User: The target is a gammaproteobacterial SUF system FeS cluster assembly SufBD core domain-containing protein: MEEGAVVRIAPGTVVEKPILLQFLSRAGQPVMSHPRVLVEAGSRSEATLIEHYTGETEAANFTNVVAELMLDRGAILAHYKLQEAPLGDMHVASIHVEQGRDTRYTSYNLSLGGALVRNDLISDLNGQGAETNFWACSSVRVVSTSITTPR

The starting minibinder has 66 residues: SPRIFLANWRGRWYLVIVADDGALLYNLKDGTTEEISFDDSTDPPDFFDQDGNYIDFDPDDFEQIR

Where does it sit?

Reply: It lies across the target's strands, at Leu20, Gln22, His52, Tyr80, Leu82 and Leu110, and reaches its loops at Glu16, Lys17, Pro18 and Glu84. All structures and binding outcomes here are computed, not measured.

User: Binder Ile17 grazes target Leu110 and Leu112. Would skipping methionine in its place mean missing a better binder?

Reply: No, predicted binding declines. The mutant has no reliable pose, so contacts cannot say why.

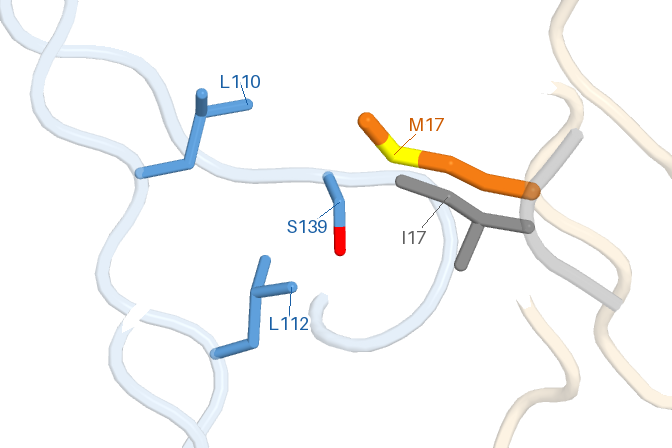
Methionine in place of Ile17 near target Leu110 and Leu112, with the old side chain gray, the new orange and target residues blue. Each close-up shows one of several predicted models, with close polar atoms joined by dashes; some don't hold up in repeat predictions, and the text doesn't count them.

User: Binder Leu6 brushes target Lys17, Pro18 and Ile50, and binder Leu15 brushes target Leu82 and Leu110. Does methionine in place of Leu6, with isoleucine in place of Leu15, push affinity up or down?

Reply: Down, as modelled. The binder's placement becomes uncertain, and neither substitution can be blamed alone.

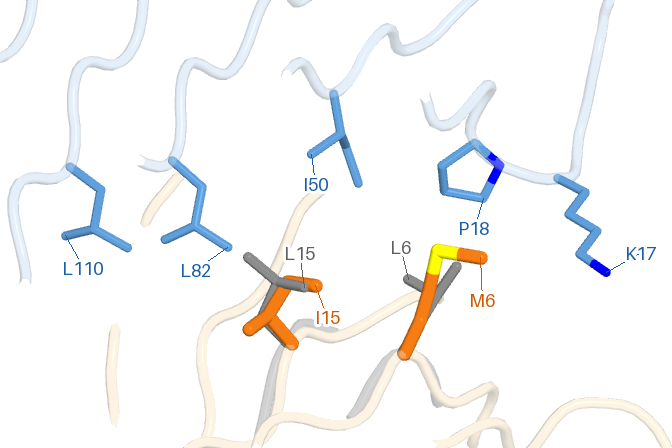
Methionine and isoleucine in place of Leu6 and Leu15, near target Pro18 and Leu82.

User: Binder Leu28 rests on target Tyr80 and hydrogen-bonds to it through the backbone. Does serine in its place weaken binding?

Reply: Yes, predicted binding is far weaker, with no dependable pose. Serine is probably too small and polar to cover that ring.

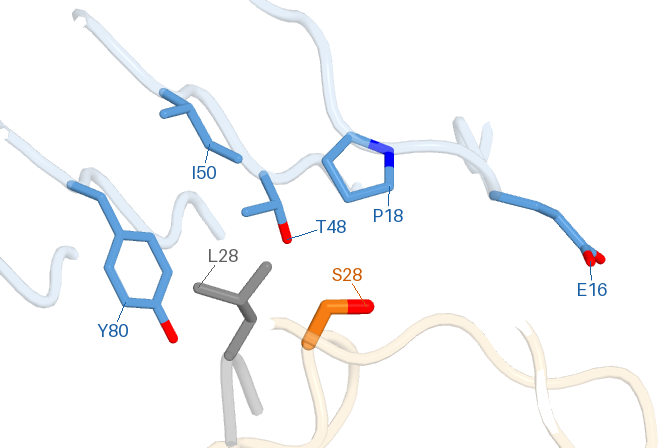
Serine in place of Leu28, near target Ile50 and Tyr80.

User: Binder Pro2, in a loop, hardly reaches target Glu84 and Leu112. Can I drop arginine in its place from the panel?

Reply: Keep it; it is predicted to bind far better. Arg2 forms a salt bridge with target Glu84, lies against Leu112 and hydrogen-bonds to that leucine's backbone. Length and positive charge both seem useful. This mutant becomes the template, the base for further substitutions.

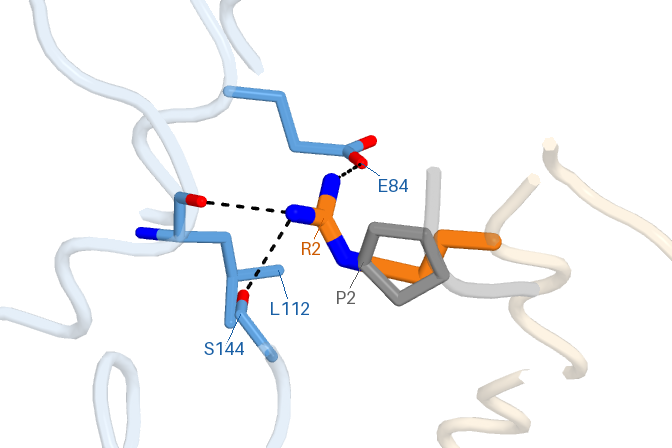
Arginine in place of Pro2, near target Glu84 and Leu112.

User: The template's Leu6, on the first strand, touches target Pro18. Which way does phenylalanine in its place move affinity?

Reply: Sharply down, in the prediction. The ring contacts target Ile50 as well as Pro18, so lost contact is no explanation. It may be too bulky.

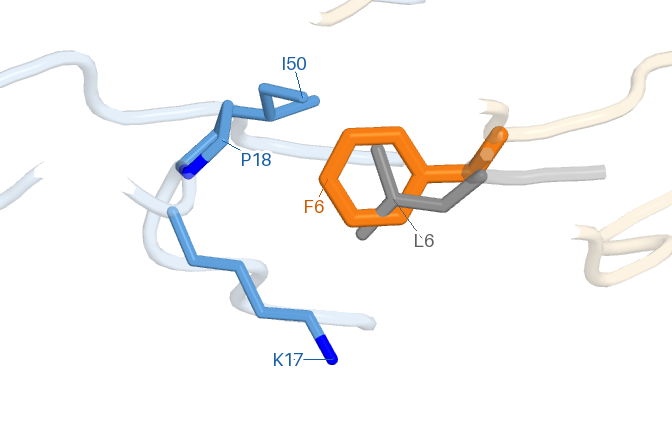
Phenylalanine in place of Leu6, near target Pro18 and Ile50.

User: Binder Leu24, on the third strand, meets target Val143. Does glutamate in its place make a weaker binder?

Reply: No, a stronger one by prediction, and it becomes the template. Glu24 has no lasting target contact, while binder Tyr26 leaves target Tyr80 and binder Leu28 leaves target Ile50. The contacts don't explain the gain.

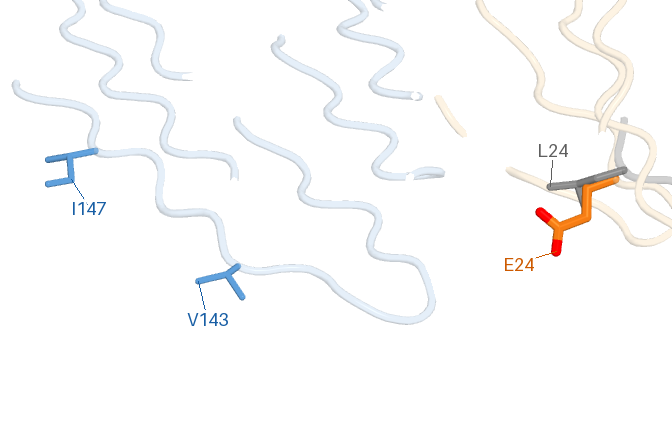
Glutamate in place of Leu24, near target Val143.

User: Binder Arg2 holds target Glu84 and Leu112. Would I miss anything by omitting a return to proline?

Reply: No, expected binding falls. Proline only skims Glu84, and binder Ile4 and Glu63 lose target Leu82 and Lys17, respectively. It probably lacks arginine's reach and polar contacts.

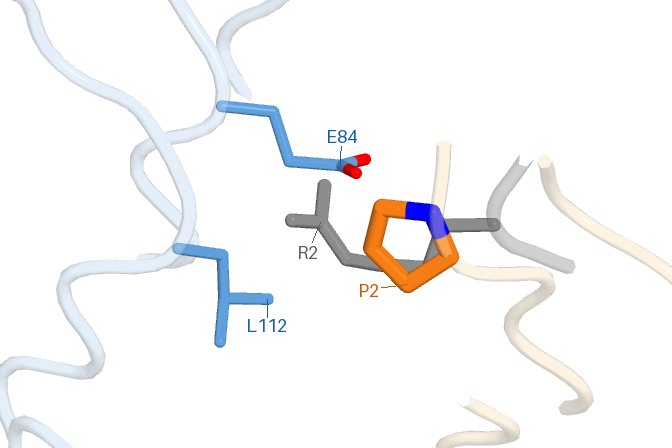
Proline in place of Arg2, near target Glu84 and Leu112.

User: And glutamate in place of that same Arg2: up or down?

Reply: Far down, as computed. The same Ile4 and Glu63 contacts go, and a negative charge now sits beside target Glu84. Repulsion plausibly makes this costlier than proline.

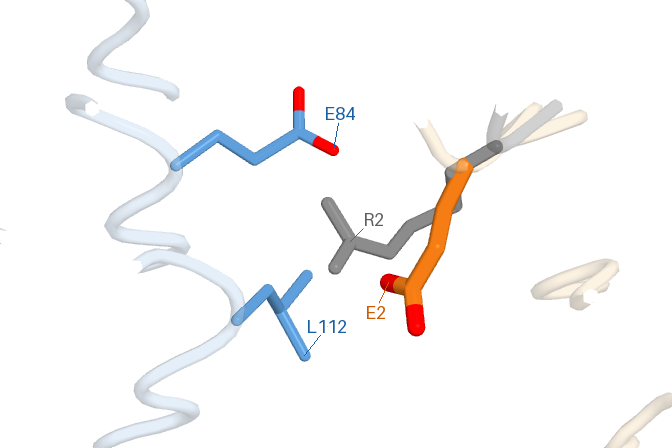
Glutamate in place of Arg2, near target Glu84 and Leu112.

User: The binder's terminal Arg66 also forms a salt bridge with target Glu84. Does asparagine in its place weaken binding?

Reply: No, predicted binding strengthens, making this the template. Asn66 nestles against Glu84 with a hydrogen bond, and binder Leu28 gains target Pro18. However, binder Arg2 and Glu63 lose their salt bridges, and Ile4 loses target Leu82. A short, neutral partner may fit better here.

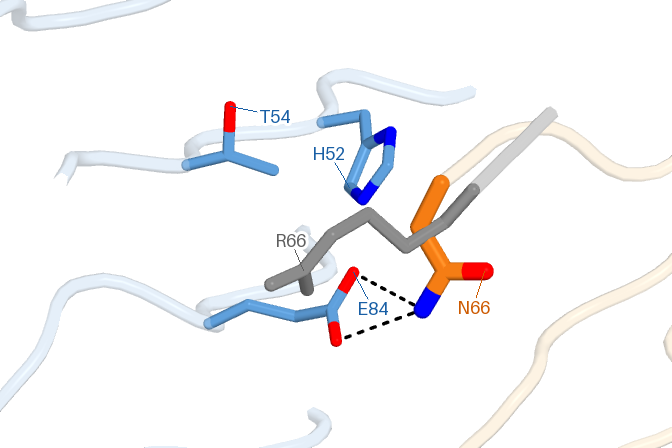
Asparagine in place of Arg66, near target His52 and Glu84.

User: Given that hydrogen bond to target Glu84, I'm tempted to drop lysine in place of Asn66. Would I lose a better binder?

Reply: No, modelled binding declines. Lys66 touches target His52, and both it and binder Arg2 form salt bridges with Glu84. But binder Ile4 leaves Glu84 and binder Ile65 leaves His52, which may outweigh the charge pairing.

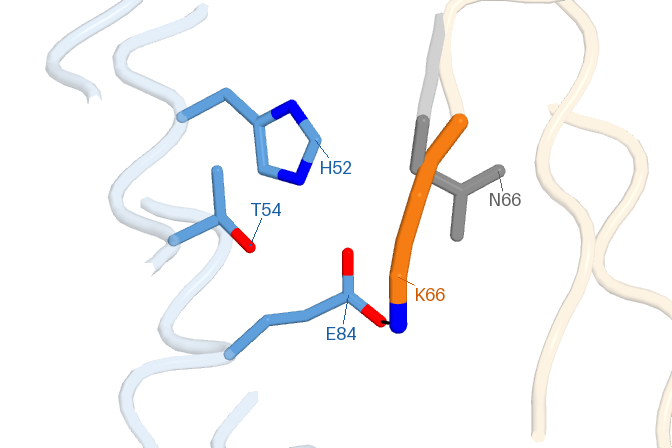
Lysine in place of Asn66, near target His52 and Glu84.

User: Glutamine in place of Asn66 keeps the amide. Does affinity rise or fall?

Reply: It is predicted to fall. Gln66 lies on target His52 instead of Glu84. Binder Glu24 gains target Ser139, while binder Asp30 loses its bond to target Tyr108. The extra carbon probably misplaces the amide.

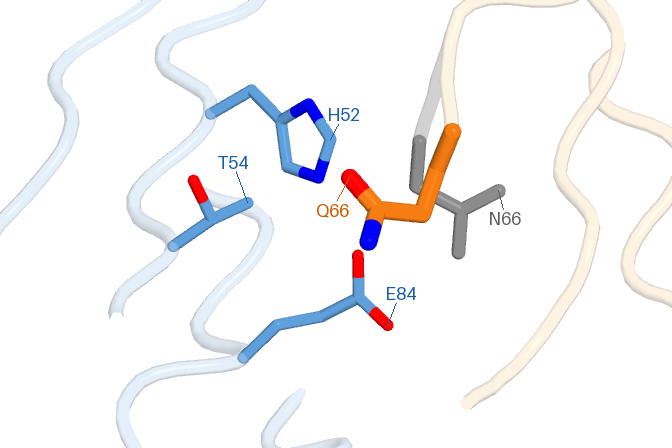
Glutamine in place of Asn66, near target His52 and Glu84.

User: Binder Val18 has no consistent target contact, and binder Tyr26 leans on target Leu110. Does threonine in place of Val18, with leucine in place of Tyr26, weaken binding?

Reply: No, computed binding improves, and both enter the template. Thr18 still has no steady partner, while Leu26 settles on target Tyr80. Binder Arg2 regains its salt bridge to target Glu84, and binder Glu24 meets target Val140. Leucine may fit the ring better, but neither substitution is tested alone.

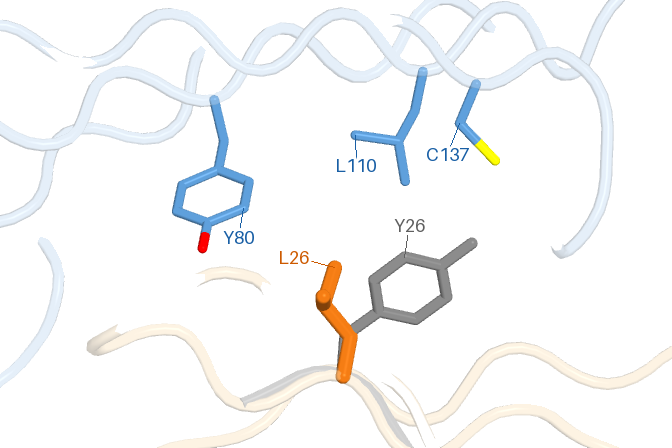
Leucine in place of Tyr26, near target Tyr80 and Leu110.

User: In a binder loop, Lys29 pairs with target Glu46, and Asp30's backbone bonds to target Tyr108. Would skipping glycine in place of Lys29, with asparagine in place of Asp30, cost me a better binder?

Reply: No, predicted binding is about the same, so the template stays. Gly29 loses the salt bridge, and Asn30 only brushes target Tyr80 and Tyr108. The original contacts seem dispensable, at least in this combination.

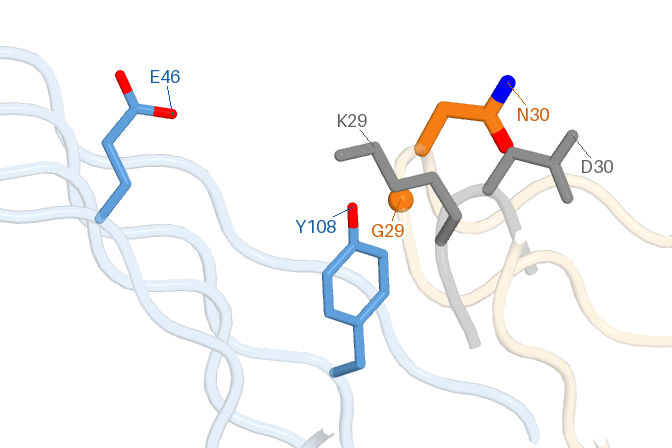
Glycine and asparagine in place of Lys29 and Asp30, near target Glu46 and Tyr108.

User: Binder Ile4, on the first strand, now lies against target Glu84. Does asparagine in its place push affinity up or down?

Reply: Down, by prediction. Asn4 hydrogen-bonds to Glu84 and binder Ile17 gains target Leu112, but binder Arg2 loses Glu84 and its bond to Leu112's backbone. Asparagine may compete with arginine for the acid.

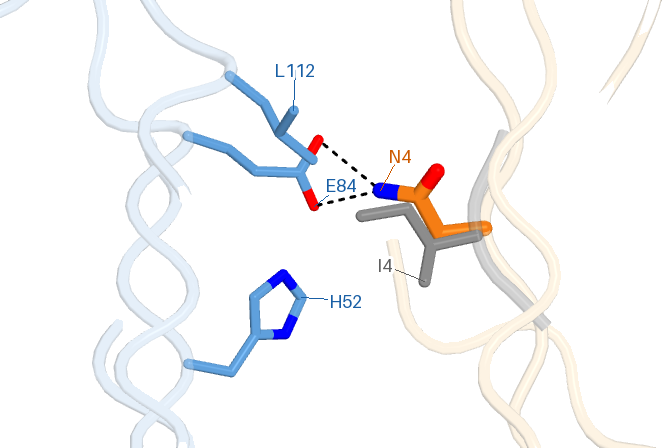
Asparagine in place of Ile4, near target Glu84 and Leu112.

User: Binder Glu24 touches target Val140. Does aspartate in its place weaken binding?

Reply: No, modelled binding is essentially unchanged, and the template stays. The shorter acid just grazes target Arg141 and Val142.

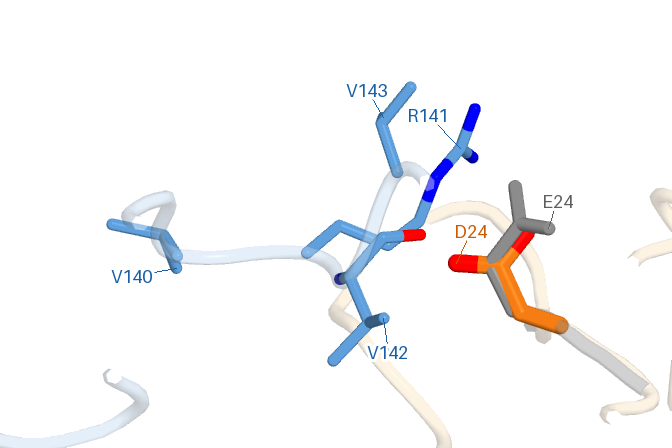
Aspartate in place of Glu24, near target Val140, Arg141 and Val142.

User: Would I miss a better binder by dropping leucine in place of Glu24?

Reply: No, it is expected to bind about the same, with no persistent target contact. Glutamate stays, though its earlier advantage does not show in this template.

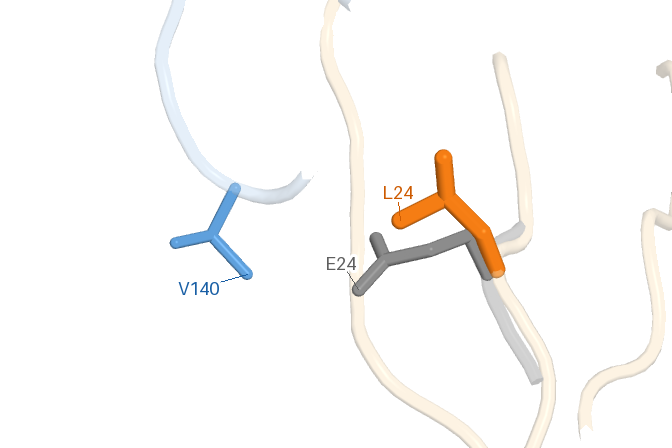
Leucine in place of Glu24, near target Val140.

User: Binder Leu15, on the second strand, contacts target Leu82, and binder Leu28 contacts target Pro18, Ile50 and Tyr80. Does valine in place of Leu15, with isoleucine in place of Leu28, raise or lower affinity?

Reply: It lowers predicted affinity. Val15 scarcely reaches target Ile50 and Leu82, Ile28 trades Ile50 for target Thr48, and binder Asn27 loses its backbone bond to Tyr80. Branching near the backbone may fit poorly, but the two effects cannot be separated.

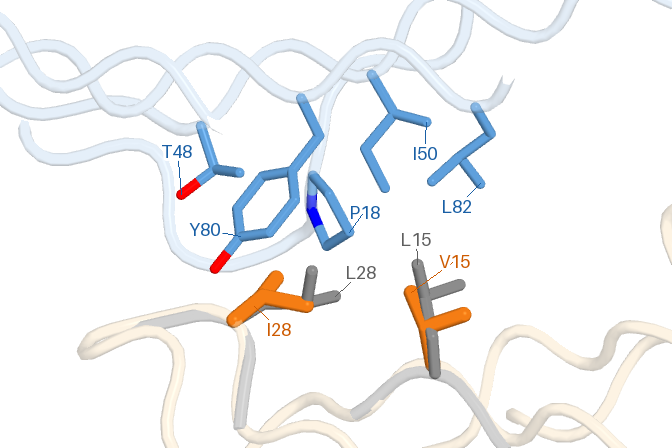
Valine and isoleucine in place of Leu15 and Leu28, near target Ile50, Tyr80 and Leu82.

User: Which design comes out best?

Reply: The template carrying Arg2, Thr18, Glu24, Leu26 and Asn66, predicted to bind far better than the start: SRRIFLANWRGRWYLVITADDGAELLNLKDGTTEEISFDDSTDPPDFFDQDGNYIDFDPDDFEQIN

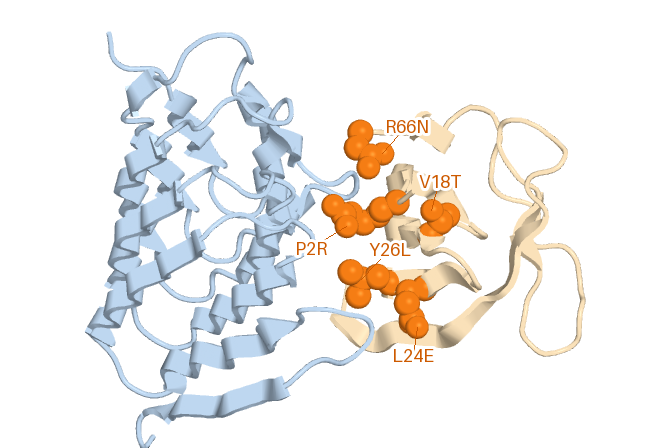
The final complex, with the target pale blue, the binder pale orange and side chains that differ from the start as orange spheres.

User: What does this target want from a binder?

Reply: The predictions favor nonpolar cover over target Pro18, Ile50, Tyr80 and Leu82, supplied by leucines at binder positions 6, 15, 26 and 28. Target Tyr80 also hydrogen-bonds to the binder's backbone at 27, 28 and 31. Binder Trp13 covers target Lys17 and Pro18, and binder Ile65 covers target Leu20 and His52, though neither is varied.

Around target Glu84, they favor a long, positive arginine at binder position 2, a nonpolar isoleucine at 4 and a short amide at 66. Positions 24, 29 and 30 appear more tolerant.

They weigh most against an acid at 2, phenylalanine at 6 and serine at 28. They also disfavor proline at 2, asparagine at 4, methionine at 17 and longer side chains at 66, even those that add a salt bridge.